Editing a Minibinder Against a Type III Secretion Protein

Target, a type III secretion protein from Enterobacterales: MQSRRTAATATLSDGQLMLHCLLKIKDRREDRLRRQMAELTRQRVQTEVMQRKCQARRDELMQLLNQILTWSGTLLANALMEQKQTMGGLFHEEHSLALQQRSLLDAQKRLQERLNVLHQELIIVMKKKEKLKELLSNECY

Starting binder: MLSPNQTVTSTKDEDGNQVFKFVGFKDDEATAMELLDMYSFYAKQLGFSAEYSRDEDGNPILRIKR

Backbone model:
Amino acid sequence: MQSRRTAATATLSDGQLMLHCLLKIKDRREDRLRRQMAELTRQRVQTEVMQRKCQARRDELMQLLNQILTWSGTLLANALMEQKQTMGGLFHEEHSLALQQRSLLDAQKRLQERLNVLHQELIIVMKKKEKLKELLSNECY
Amino acid sequence: MLSPNQTVTSTKDEDGNQVFKFVGFKDDEATAMELLDMYSFYAKQLGFSAEYSRDEDGNPILRIKR
């Protein structure tokens, strides 16, 4: 029964060692993907915080503008001029923040798209690992 | 450039609408209309409508409707 010892040696052979090496390569790829996804998630969270700060300031500026338009009384020349400058400044800042917020929302979209791509790559690697594990399992015979 | 006699008053009407009246602009209607257009523009940015009229003395009036 020389064939049985040869089959046992072949089970511990170059073929089985090759499958283990391929599995190690897939493990390292999975680890890299998970680290990359973690970093992009941190960046997405940071961008979300910045976007919420922009929105909060924009809401505050629009509230201040609304307060200026809902007063009662009389404004003389100097006060009227000051109010004109104040309203212009508030609206200009609000417009600038709107542009910044749009840029942040675009960045959030790009980060999510990259995370989606990495997630699909991770699924593929995990499926390939399962196939390699099945092949190693099936070599028992 | 505004003169000391030029003023803007703001009150609420019976429906709660903000009413701006531009007093003292008889010889400077262009300035009154510029200011009126400013308030109208910012009101519209807040999502309100604005209606132009005149009172019995001919003073421009801007009514902000929510």
């Amino acid at each position: 029964m020389q064939s049985r010892r040869t089959a046992a040696t072949a089970t511990l052979s170059d073929g089985q060692l090759m499958l283990h090496c391929l599995l190690k390569i897939k493990d390292r790829r999975e680890d890299r993907l998970r680290r990359q996804m973690a970093e992009l998630t941190r960046q997405r969270v940071q961008t979300e915080v910045m976007q919420r700060k922009c929105q909060a300031r924009r809401d505050e500026l629009m509230q201040l503008l609304n307060q200026i338009l809902t007063w009662s009384g009389t404004l003389l020349a100097n006060a009227l001029m000051e109010q004109k400058q104040t309203m212009g400044g508030l609206f200009h800042e609000e417009h600038s923040l709107a542009l910044q917020q749009r840029s942040l929302l675009d960045a959030q979209k790009r980060l999510q798209e990259r995370l989606n791509v990495l997630h699909q790559e991770l699924i593929i690697v995990m499926k390939k690992k399962e196939k390699l594990k099945e092949l190693l399992s099936n070599e028992c015979y | 450039m505004l003169s000391p006699n030029q003023t803007v008053t703001s009150t609420k009407d019976e429906d709660g609408n903000q009413v701006f009246k531009f007093v003292g602009f008889k010889d400077d209607e262009a300035t009154a209309m510029e200011l009126l257009d400013m308030y109208s523009f910012y009101a519209k940015q807040l999502g309100f409508s604005a209606e132009y009229s005149r009172d019995e003395d001919g003073n421009p009036i801007l009514r902000i409707k929510r």

The site comprised two helical stretches of the target, M62 to T70 and A77 to E94, and the connecting segment, which included a short strand. The binder's first strand paired with that strand, while its helix lay against the target's helices. All structures and outcomes here were computed, not measured. Each variant was built on the baseline, the best design so far. Edited positions are the binder's, and the residues they touch are the target's.

1. The first variant changed Q to V at position 6, V to N at 8, S to Y at 10 and Q to V at 18. Q6 had grazed L75 to A77, V8 had touched L80, and S10 and Q18 had hydrogen-bonded to W71's backbone. Computed binding fell sharply, leaving no reliable pose. Losing both side-chain hydrogen bonds while crowding the strand may have contributed.

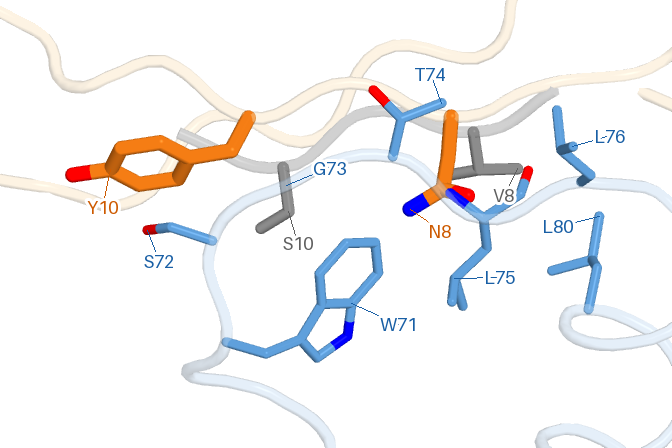
S10Y and V8N, overlaid on the earlier pose near W71, L75 and L80, with old side chains gray, new ones orange and target residues blue. Dashes in these pictures mark polar contacts in a single prediction; some don't hold up in repeat predictions, and the text doesn't count them.

2. Two helix edits changed E to R at position 34 and Y to F at 39. E34 had formed a salt bridge with K84, while Y39 had contacted L69, L80 and M87 and hydrogen-bonded to Q83. The pair was predicted to impair binding. R34 made no lasting contact and F39 kept only M87, suggesting a cost from charge reversal, hydroxyl loss or both.

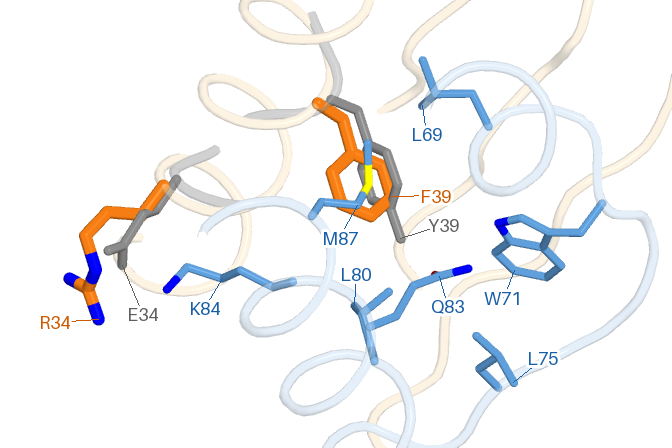
Y39F and E34R beside target Q83, K84 and M87.

3. The next edits were V to K at position 8 and T to N at 9, whose original side chains lay against L80 and T74. This was a much poorer predicted binder and could not be placed reliably. Lysine may have suited the nonpolar surface badly, and asparagine is a weaker strand former than threonine.

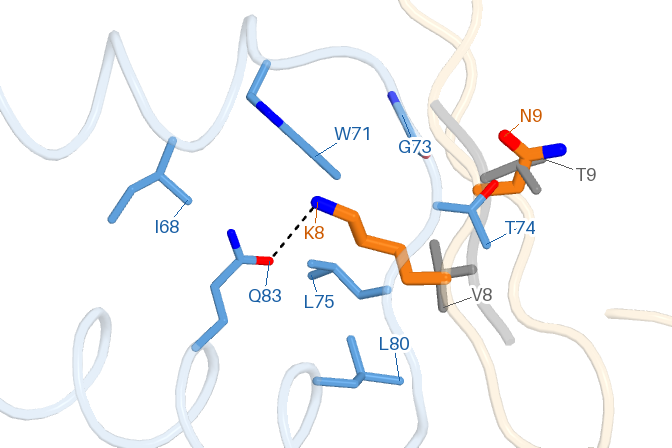
V8K and T9N near target T74, L75 and L80.

4. Q to E at position 6, at the interface's edge, accompanied Y to F at 39, the partner of Q83. Computed binding went down steeply, and no dependable pose emerged. The shared edit with variant 2 cast suspicion on F39 without isolating it.

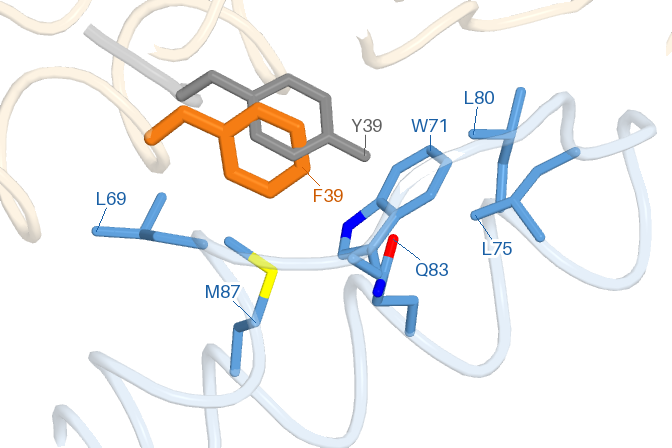
Y39F near target L69, Q83 and M87.

5. T to S at position 7 and V to L at 8 altered strand residues that had touched T74, L76 and L80. The variant was predicted to bind better and became the baseline. S7 kept only L76, while L8 retained the backbone hydrogen bond to L75 and reached W71 as well as L80. Leucine's extra reach plausibly outweighed the loss of the K84 salt bridge.

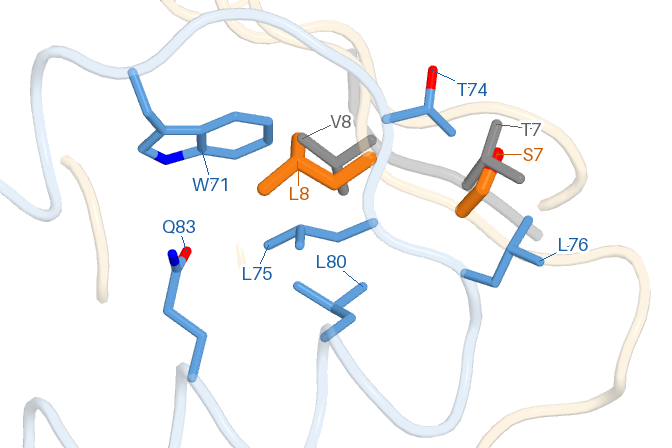
V8L and T7S beside target W71, L76 and L80.

6. L to E at position 8 replaced the contact with W71 and L80, and F to M at 48 replaced a loop residue that skimmed N66. Predicted binding was about unchanged, so the baseline stood. E8 lost W71 but kept L80 and the L75 bond, while M48 stayed peripheral. Position 8 apparently could tolerate a charge.

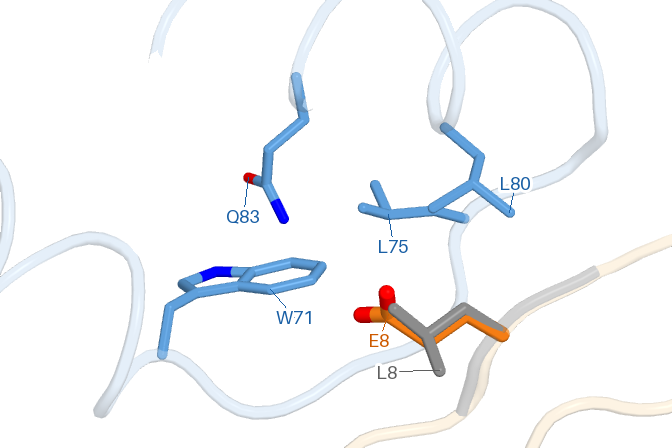
L8E near target W71, L75 and L80.

7. The edits were L to Y at position 8, against W71 and L80, and Q to M at 45, which had only brushed M62 and F91. Computed binding went up, and both were carried forward. Y8 packed against L75 and L80 and hydrogen-bonded to Q83, while M45 engaged M62 and F91, a nonpolar patch suited to methionine. Either could explain the gain, as could a new bond from binder R66 to target N66.

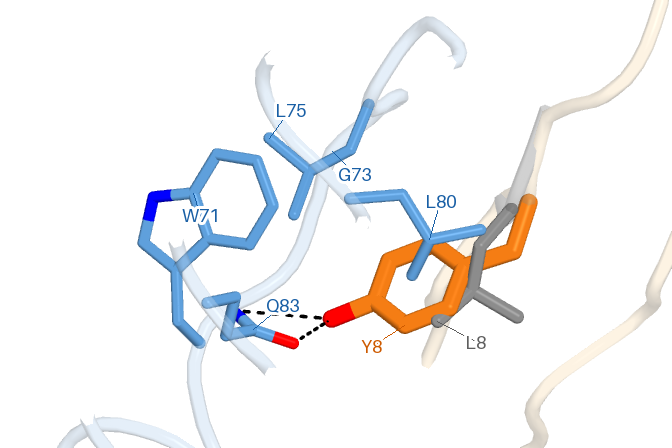
L8Y beside target L75, L80 and Q83.

8. T to W at position 9, beside T74, was combined with Y to L at 39, amid L69, L80, Q83 and M87. The variant was predicted to bind far worse. W9 gained no partners, L39 lost L80 and Q83, and binder M45 lost F91. A shorter side chain at 39 may have seated the helix less well.

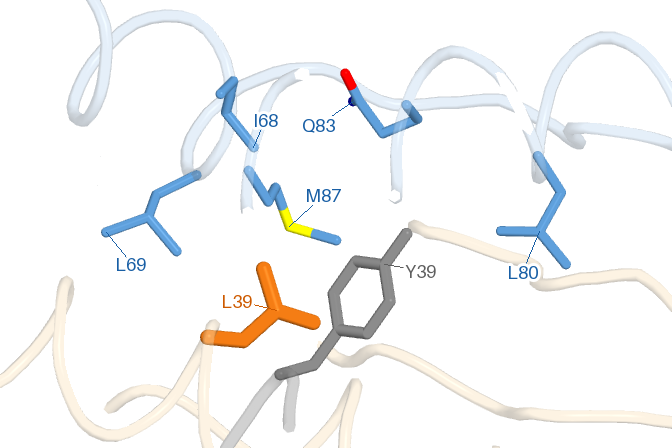
Y39L near target L69, Q83 and M87.

9. This variant changed P to H at position 4, L to I at 35, L to M at 46 and F to W at 48. L46 had nestled among M62, L65, N66 and L69, while the others made glancing contacts. Computed binding dropped steeply. Although I35 and W48 gained contacts, M46 lost L65 and L69, hinting that leucine's branched shape fitted this patch better.

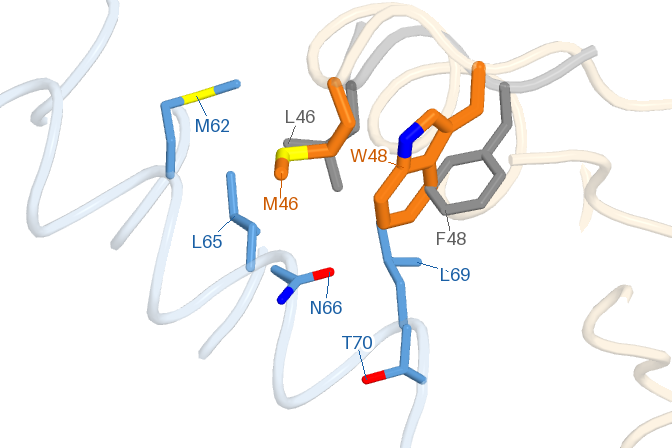
L46M and F48W near target M62, L65, N66 and L69.

10. The edits were Y to L at position 8, T to I at 9, Y to D at 42 and G to D at 58. Y8 had bonded to Q83, T9 had touched T74, Y42 had covered L65, M87 and F91, and G58 had no steady partner. Together they were predicted to improve binding and formed the new baseline. D42 added L69 and the K84 salt bridge returned, but binder L8 and Y39 both lacked the Q83 bond; I9 and D58 made little or no contact. Aspartate is an unexpected fit among nonpolar residues, and the contacts did not clearly explain the gain.

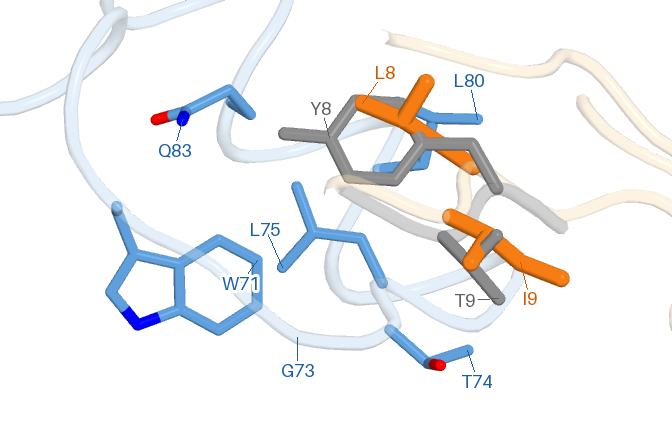
Y8L and T9I beside target T74, L75 and L80.

11. L to I at position 8 altered the packing against L75 and L80, and Q to L at 18 replaced a residue hydrogen-bonded to W71 and S72. The result was a far poorer predicted binder. I8 shifted its packing from L75 to W71, and L18 touched L69 and T70 without either bond. Strand fit or lost polar contacts might have been responsible.

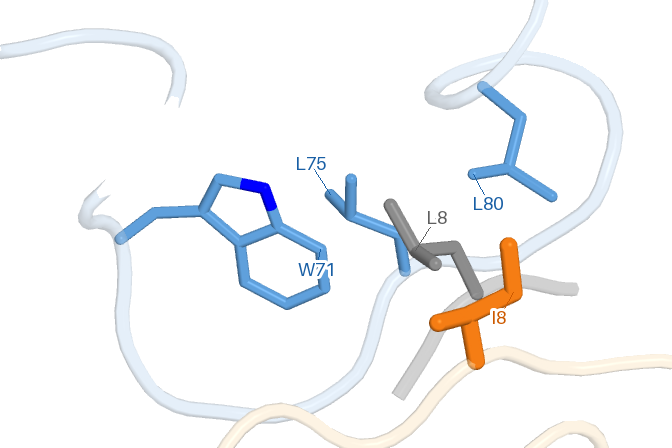
L8I near target W71, L75 and L80.

12. I to L at position 9 came with F to W at 20, Y to I at 39 and D to K at 42. I9 had grazed the target strand, and the others had shared the surface from L65 to F91. Computed binding collapsed, with no trustworthy pose. Reshaping three core contacts at once probably spoiled the fit.

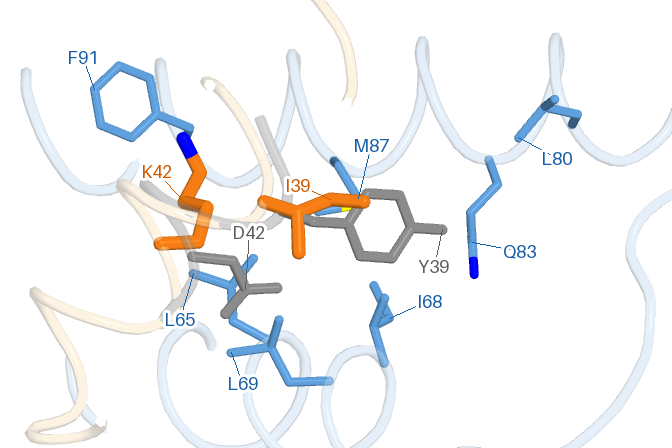
D42K and Y39I near target L65, I68, M87 and F91.

13. The edits were L to F at position 2, M to I at 38, Y to I at 39 and D to N at 42. L2 had rested on A77, L80 and M81, and the three helix residues had all touched M87. They were predicted to impair binding severely. F2 gained K84, but I38 lost F91, I39 lost I68 and N42 kept only L65. The helix's hold around F91 appeared to have loosened.

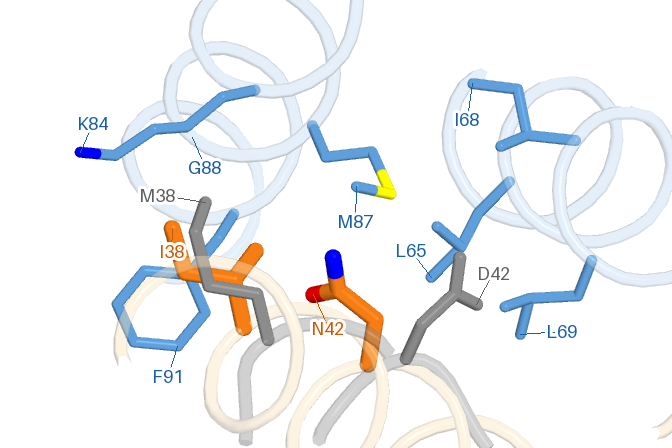
D42N and M38I near target L65, M87 and F91.

14. This variant changed L to I at position 2, S to A at 10, Q to P at 18 and M to I at 45. L2 had touched A77, L80 and M81, S10 and Q18 had bonded to W71, and M45 had met L65, F91 and E94. Computed binding held roughly level, and the baseline remained. I2 and I45 preserved nonpolar packing, and A10 kept its backbone bond to G73. Both W71 bonds vanished, perhaps offset by a new one from binder K12 to T70.

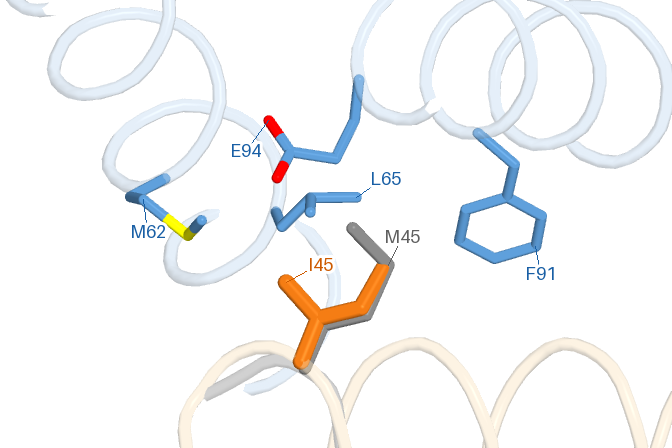
M45I beside target M62, L65 and F91.

15. F to Y at position 41 and R to K at 66 altered residues that had packed against F91 and grazed N66, respectively. Predicted binding hardly moved, and neither edit was kept. Y41 preserved the ring contact, and K66 gave up a touch that was probably unimportant.

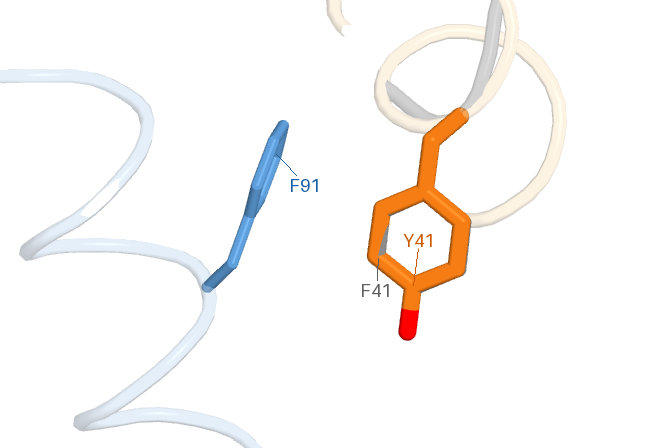
F41Y beside target F91.

16. F to M at position 20, against L69, was paired with D to I at 42, among L65, L69, M87 and F91. The variant was a comparable predicted binder, leaving the baseline in place. Both new residues kept the same partners, suggesting that position 42 did not require a negative charge.

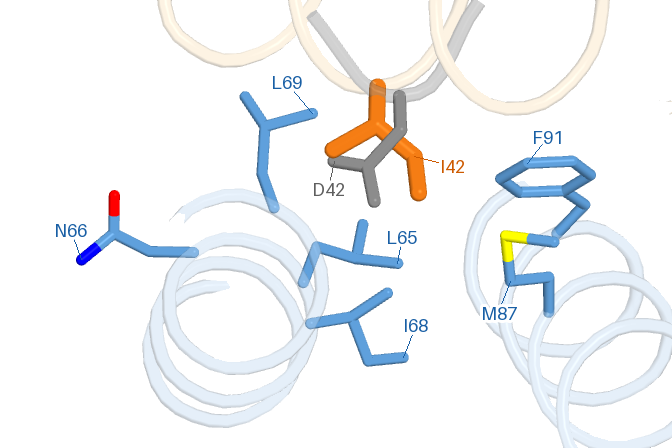
D42I among target L65, L69, M87 and F91.

Variant 10 was the best overall and a far better predicted binder than the start, with a confidently modelled interface. It carried S7, L8, I9, D42, M45 and D58.

Final binder: MLSPNQSLISTKDEDGNQVFKFVGFKDDEATAMELLDMYSFDAKMLGFSAEYSRDEDDNPILRIKR

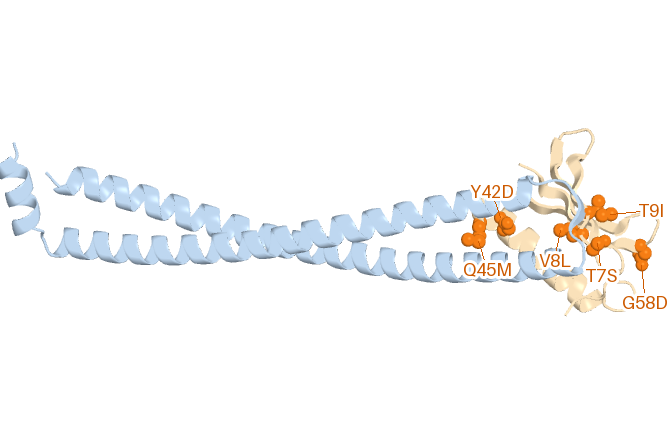
The final complex, with the target pale blue, the binder pale orange and changed side chains as orange spheres.

The predictions favored two connected regions of contact. On the binder's strand, positions 8 and 10 paired by backbone with target L75 and G73. Position 8 did best with leucine or tyrosine reaching L80, while 10 accepted small serine or alanine. Q18 bonded to the target's loop, although a variant with proline there held level.

On the binder's helix, the predictions favored E34 opposite target K84, and M38, Y39, an aromatic ring at 41, methionine or isoleucine at 45, and L46 over the nonpolar surface of M62, L65, L69, M87 and F91. Position 42 accepted aspartate or isoleucine. Replacing Y39 always accompanied poorer predicted binding and was the clearest thing to avoid. Asparagine or lysine at 8 or 42, isoleucine at 8 and a bulky ring at 10 also appeared only in poorer variants. Because no edit was tested alone, these preferences remain inferences from combinations.